Editing a minibinder against coenzyme PQQ synthesis protein D

Our target was coenzyme PQQ synthesis protein D from Caldicellulosiruptor, or possibly one domain of it. The site was a surface of β-strands and their connecting loops, with a hydrophobic patch bordered by polar groups and several glutamates.

Target sequence: MFKKNEFINVRQETEEEYIFFNTKTGETFLLNDIGYIIFECALKSMSMSDLVKNVCQKTNDDIEVANKTIENFIKILLEKNILIQGDTKE

Starting binder, 90 residues: MKKYKSLSEEDVMQALRNMKNFKEKKENLKRGIKIFKKKAKMFLEKAKKEKSPKLKKRYLRLSRISLNLAKLFKKMYKIVLKEEKENGGN

The two are predicted to dock like this:
Amino acid sequence: MFKKNEFINVRQETEEEYIFFNTKTGETFLLNDIGYIIFECALKSMSMSDLVKNVCQKTNDDIEVANKTIENFIKILLEKNILIQGDTKE
Amino acid sequence: MKKYKSLSEEDVMQALRNMKNFKEKKENLKRGIKIFKKKAKMFLEKAKKEKSPKLKKRYLRLSRISLNLAKLFKKMYKIVLKEEKENGGN
Repeated sequence: MFKKNEFINVRQETEEEYIFFNTKTGETFLLNDIGYIIFECALKSMSMSDLVKNVCQKTNDDIEVANKTIENFIKILLEKNILIQGDTKE
Repeated sequence: MKKYKSLSEEDVMQALRNMKNFKEKKENLKRGIKIFKKKAKMFLEKAKKEKSPKLKKRYLRLSRISLNLAKLFKKMYKIVLKEEKENGGN
């Protein structure tokens, strides 16, 4: 569903802090462990519904409460060129 | 063995390799320095308002990480200036 932008390098600064560095633009993003979970699930999930479910399972959050927030965070990751829309060919 | 790997000079050098001229390199590094200093101030202000000792420590750590990134970019900026001078920036 989604792919990592090839220019994004991910560095884990601590157990809870991740640095996402764009080697094309020099942009840097500081994500917490929840943001990293969302990013990681985005790379593995086949649909937005599965993505939200997988994130909530790992974070122990209620799907109905977290769904919109997760979707909005994915939009931010796309806007920042951390994620790229993947092919969904059949 | 340690799993954590902070952003390094090597990561920044990779970004600089993707830029073709000294003007572009300088502009990117100056922009990054400004952004990281701004983030460090933002996290420090959040730490001052935070009542939870755990979250306060986390914000202080994020501020320190942001300052270290600014220092890294300043170091790389000085290197680029030196290289420009040596390669006929007159």

Every structure and every effect on binding here came from a prediction model, and none was measured.

At the start, the binder's N-terminal loop lay along target R11 to E15, and its first helix covered target F21 and T23. Its second helix reached target T25 and T28, and its third faced target E16 and E17. Each mutant was built on the best design so far, which we'll call the working design, and compared with it. Edits always name binder residues.

Mutant 1 combined Y4L, N28V and K39G. Y4 had rested against target Q12, T14 and E15, N28 had hydrogen-bonded to the backbone of target T25, and K39 had grazed target T28. Swapping in these three was predicted to leave a far weaker binder. No reliable complex emerged. Losing an aromatic ring or putting a flexible glycine in a helix could have hurt, but the edits could not be separated.

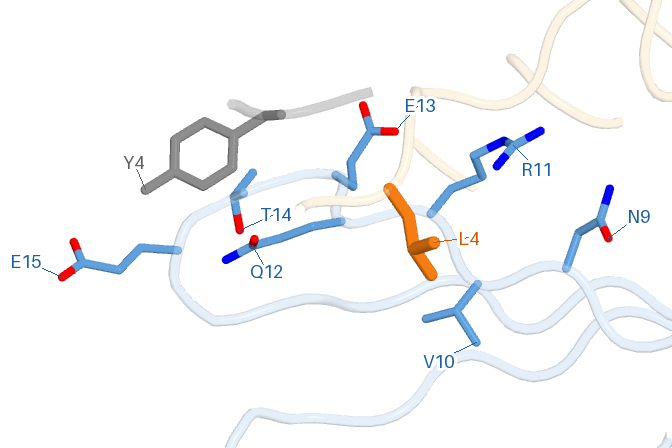
Y4L, overlaid on the working design's pose near target Q12, T14 and E15, with the old side chain gray, the new one orange and target residues blue. Dashes in these pictures mark polar contacts in a single prediction; the text goes by what most predictions agree on, which may be fewer bonds.

Mutant 2 was K5A alone. The lysine had lain against target R11, while its backbone hydrogen-bonded to that of target Q12. Checked in silico, it looked like a major downgrade, with no dependable placement on the target. Alanine can make the same backbone bond, so the long side chain probably helped hold this loop against R11.

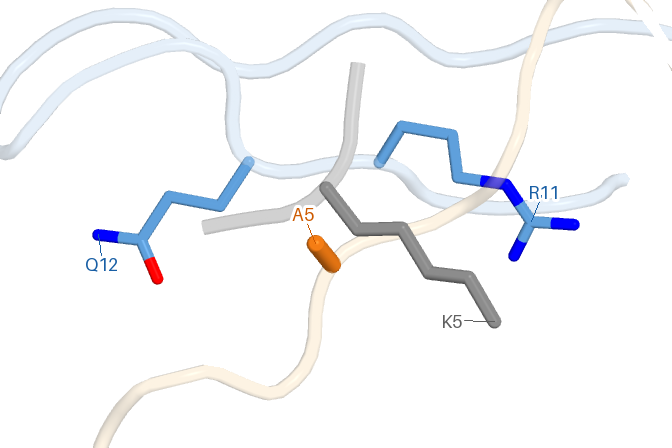
K5A, overlaid on the working design's pose beside target R11 and Q12.

Mutant 3 brought together L7D, A15T and R58Y. L7 had sat on target I19 and F21, A15 on target F21 and T23, and R58 had formed salt bridges with target E16 and E17. These mutations severely compromised predicted affinity, and the binding mode became uncertain. A carboxylate on a hydrophobic patch, extra bulk at a close contact and a lost positive charge were all plausible causes.

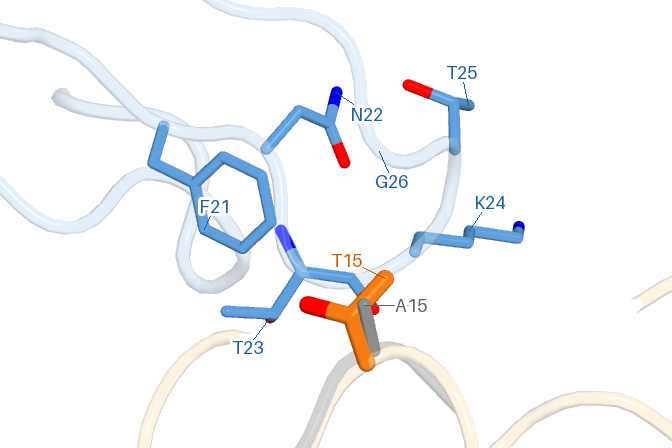
A15T, overlaid on the working design's pose near target F21 and T23.

Mutant 4 carried D11S, Q14H and R58E. In the first helix, D11 had paired with target R11 and touched F21, while Q14 had hydrogen-bonded to target N9 and touched T23. R58 had paired with target E16 and E17. The substitutions sharply reduced computed affinity, leaving no trustworthy complex. Together they removed salt-bridge partners in two places and presumably pointed a negative charge at the target's glutamates.

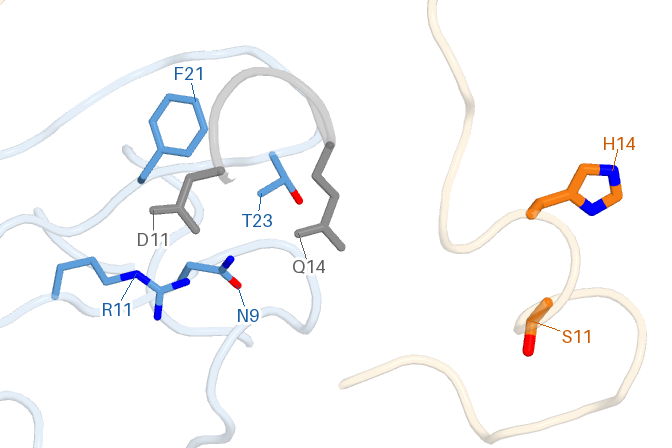
D11S and Q14H, overlaid on the working design's pose near target N9, R11, F21 and T23.

Mutant 5 had Y4W, M19P and L62A. Y4 had contacted target Q12, T14 and E15, loop residue M19 had brushed target K24 and T25, and L62 had leaned on target E17. The swaps were expected to give a much weaker binder, and the model could not place it with confidence. Tryptophan might have crowded the site, proline might have bent the loop, or alanine might have left a gap.

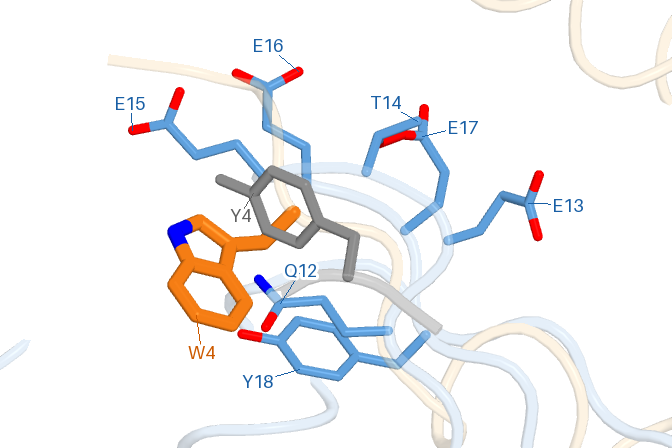
Y4W, overlaid on the working design's pose along target Q12 to Y18.

Mutant 6 was F43V, in the second helix, where the phenylalanine had only skimmed target L30. In silico, it looked like a steep downgrade, with no convincing bound arrangement. So slight a contact did not explain this. Perhaps the ring supported the binder's own fold, and valine, which is smaller and less comfortable in helices, could not.

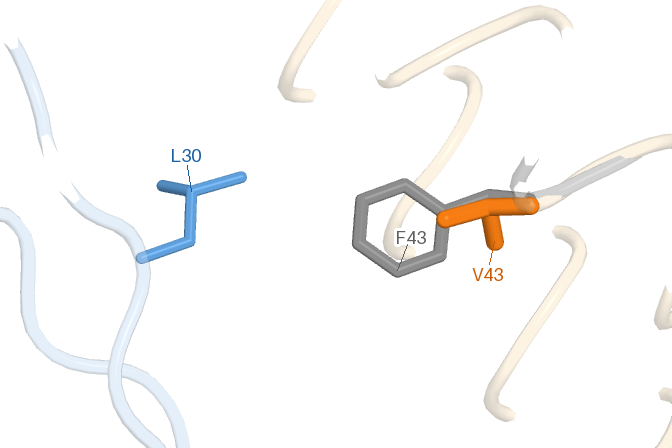
F43V, overlaid on the working design's pose near target L30.

Mutant 7 combined S6G, K39Y and L69S. S6 had hydrogen-bonded to target E13, K39 had lightly touched target T28, and L69 had just reached target T28 and L30. The mutations badly compromised modelled affinity, and no clear binding mode remained. The old contacts were modest, so a floppier loop or disturbed packing between helices may have contributed.

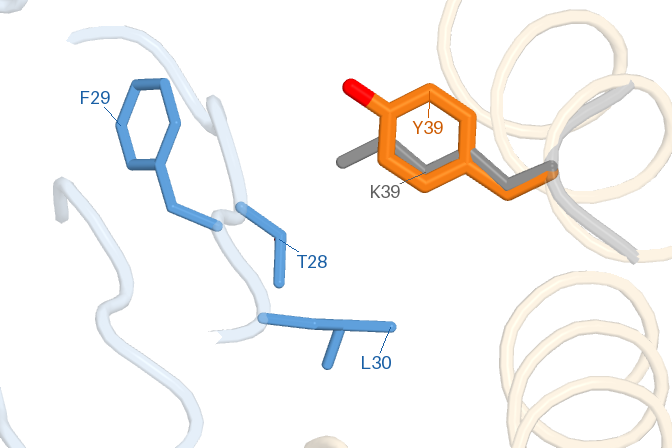
K39Y, overlaid on the working design's pose near target T28, F29 and L30.

Mutant 8 was Y4F, removing just the hydroxyl from the ring that lay against target Q12, T14 and E15. The substitution was about neutral for predicted affinity. Phenylalanine kept only the Q12 contact, and binder K5 came away from target R11. The hydroxyl therefore seemed dispensable, but with nothing gained, the starting sequence remained the working design.

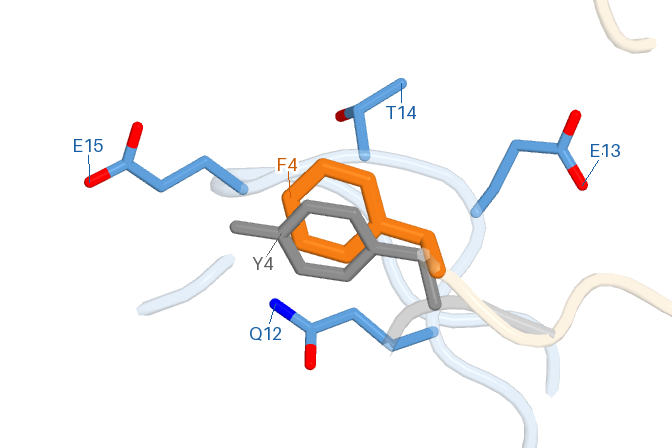
Y4F beside target Q12, E13, T14 and E15.

Mutant 9 carried K5E, N28T and Y59F. K5 had lain against target R11 and bonded to the Q12 backbone, N28 had bonded to the backbone of target T25, and Y59 had made no lasting contact. Swapping these in was predicted to leave a stronger binder, and all three entered the working design. E5 kept both of the lysine's contacts and added a salt bridge with target R11. Binder T28 gave up the hydrogen bond and only grazed target T25 and G26, while F59 stayed off the interface. Glutamate offered the length that alanine lacked, plus a complementary charge. That was the likeliest explanation, although K5E was never tested alone.

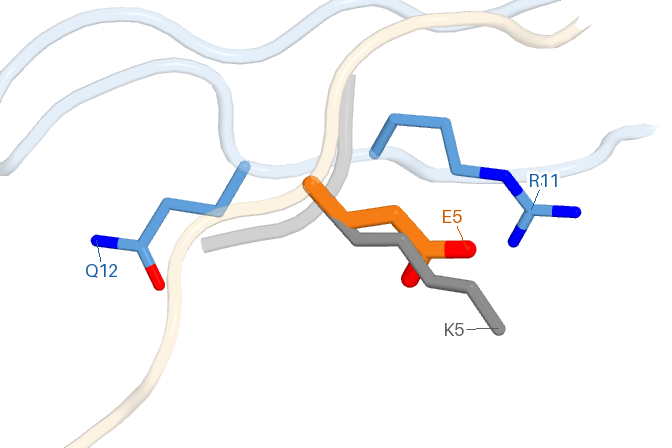
K5E beside target R11 and Q12.

Mutant 10 was M19D, at a loop residue that had been in faint contact with target T25 and G26. Checked computationally, it looked like a large downgrade, and the model found no settled complex. The contacts did not account for that. Methionine may have stabilized the connection between the first two helices in a way a short, charged side chain could not.

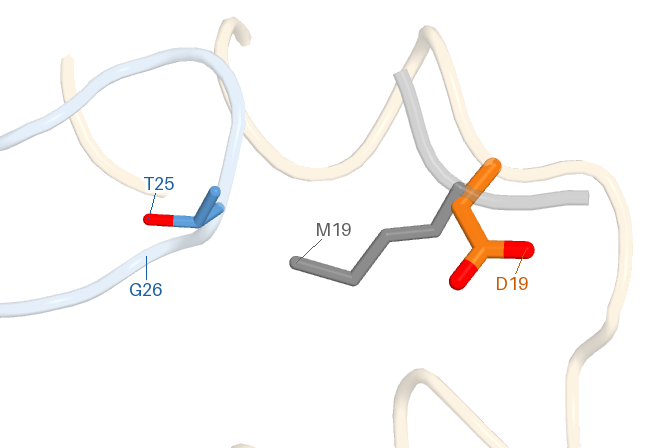
M19D, overlaid on the working design's pose near target T25 and G26.

Mutant 11 brought together E5R, D11S and R58E. E5 and D11 had both formed salt bridges with target R11, and D11 had also contacted target N9 and F21. R58 had paired with target E16, E17 and D33. The mutations greatly compromised expected affinity, with no credible docking. Target R11 had lost both acidic partners, and like charges would have met in two places. D11S and R58E had also appeared in mutant 4, which cast suspicion on the pair without singling out either.

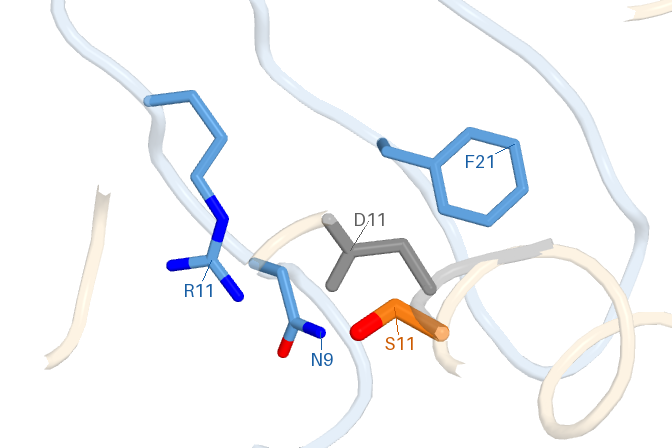
D11S, overlaid on the working design's pose near target N9, R11 and F21.

Mutant 12 was S6K, replacing the serine that had hydrogen-bonded to target E13. The substitution was essentially neutral for computed affinity and was not kept. Lysine rested against E13 without forming a salt bridge. Nearby, binder Y4 gained a hydrogen bond to the backbone of target E15, and binder L7 gained a contact with target R11 and a backbone hydrogen bond to E13. The loop apparently traded one set of interactions for another of similar worth.

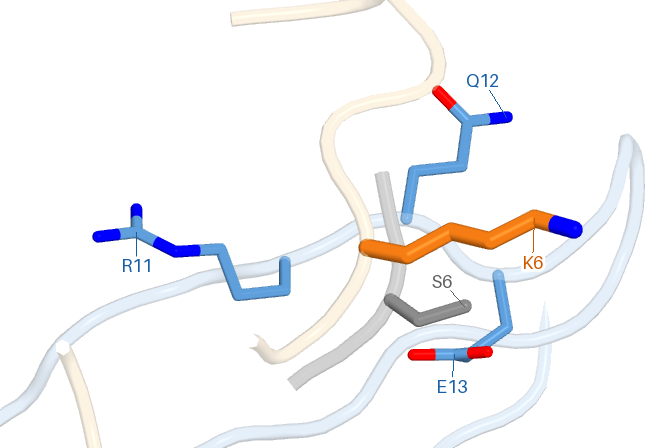
S6K beside target R11, Q12 and E13.

Mutant 13 was G32E, at a glycine in the second helix that had made no persistent target contact. This swap was predicted to give a stronger binder, and it joined the working design. The glutamate lay against target G26 and E27 and hydrogen-bonded to both the backbone and side chain of target T28. Around it, binder T28 settled onto target G26, R31 bonded to the backbone of target T25, and F36 reached target L30, although R58 lost its salt bridge with target E16. Glutamate probably helped by reaching unused hydrogen-bonding groups, and perhaps also by steadying the helix.

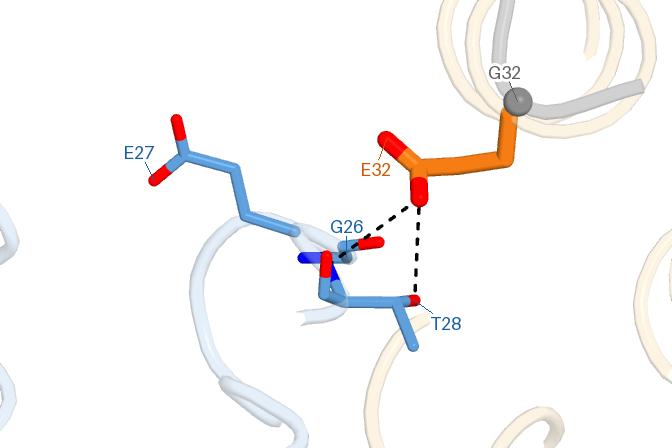
G32E beside target G26, E27 and T28.

Mutant 14 combined R31L, E32L and L69Q. R31 had bonded to the backbone of target T25, E32 had engaged target G26 to T28, and L69 now sat on target I19. In silico, this looked like a severe downgrade, without a well-defined complex. Leucine side chains cannot make hydrogen bonds, and glutamine is a poor partner for isoleucine, so each edit plausibly mismatched its surroundings.

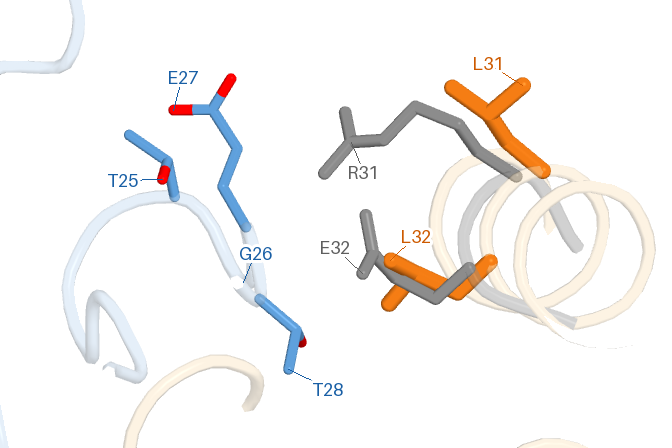
E32L and R31L, overlaid on the working design's pose along target T25 to T28.

Mutant 15 was Q14N, shortening by one carbon the side chain that had hydrogen-bonded to target N9 and touched T23. The mutation compromised predicted affinity, and it was set aside. Asparagine made no steady target contact. Binder D11 also lost its bond to target N9, binder T28 left target G26, and F73 left target F21. R58 regained its salt bridge with target E16 and I65 reached target L30, but these did not compensate. The amide apparently needed glutamine's reach.

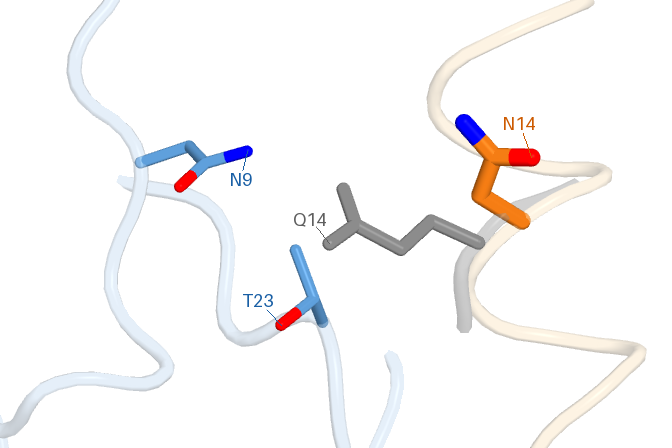
Q14N near target N9 and T23.

Mutant 16 carried Y4D, E32N and L62F. Y4 had lain along target Q12 to E15, E32 had contacted target G26 and E27 and bonded to target T28, and L62 had touched target E17. The substitutions greatly reduced modelled affinity, although a bound arrangement remained. D4 only brushed target Q12 and E13, and binder N32 was left with a hydrogen bond to the backbone of target G26. F62 extended its contacts to target L30 and N32, while binder R31 and F36 lost their holds on target T25 and L30. The shorter side chains at 4 and 32 probably gave up more than the new ring supplied.

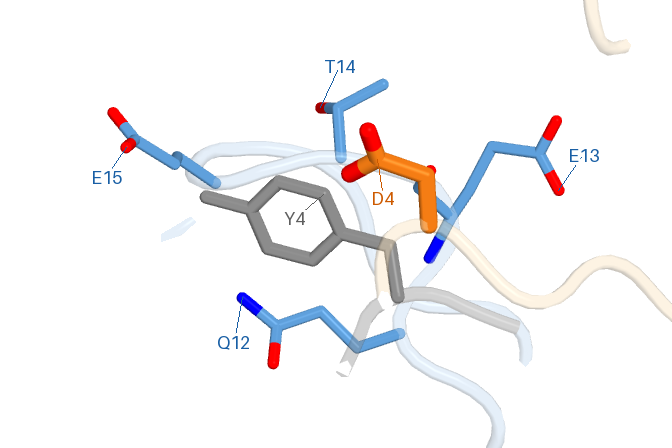
Y4D beside target Q12, E13, T14 and E15.

The best design overall was mutant 13, carrying K5E, N28T, G32E and Y59F. It was predicted to bind far better than the starting design, with a confidently modelled interface.

Final binder: MKKYESLSEEDVMQALRNMKNFKEKKETLKREIKIFKKKAKMFLEKAKKEKSPKLKKRFLRLSRISLNLAKLFKKMYKIVLKEEKENGGN

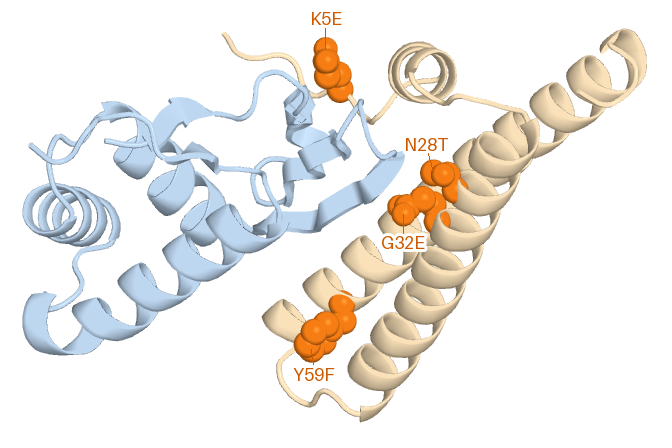
The whole final complex, with the target pale blue, the binder pale orange and the side chains that differ from the start as orange spheres.

So what did this target want from a binder? The predictions favored acidic side chains at binder positions 5 and 11 around target R11, and arginines at 58 and 61 facing target E16 and E17. They favored polar side chains with enough reach: glutamine at 14 for target N9, and glutamate at 32 for target T28, with binder R31 bonding to the backbone of target T25. In the middle, binder L7, A15, L69 and F73 covered target I19 and F21, while F36 met target T28 and L30. Position 4 accepted tyrosine or phenylalanine, and position 6 serine or lysine. Of these preferences, only those at 4, 5, 6, 14 and 32 were probed by single edits, and the rest came from contacts or combined edits.

The predictions argued against shortening the side chains at 5 and 14 and, less directly, against setting like charges face to face or putting polar groups on the hydrophobic patch. They also favored keeping binder M19 and F43, whose replacements were costly even though both had made only slight contact with the target.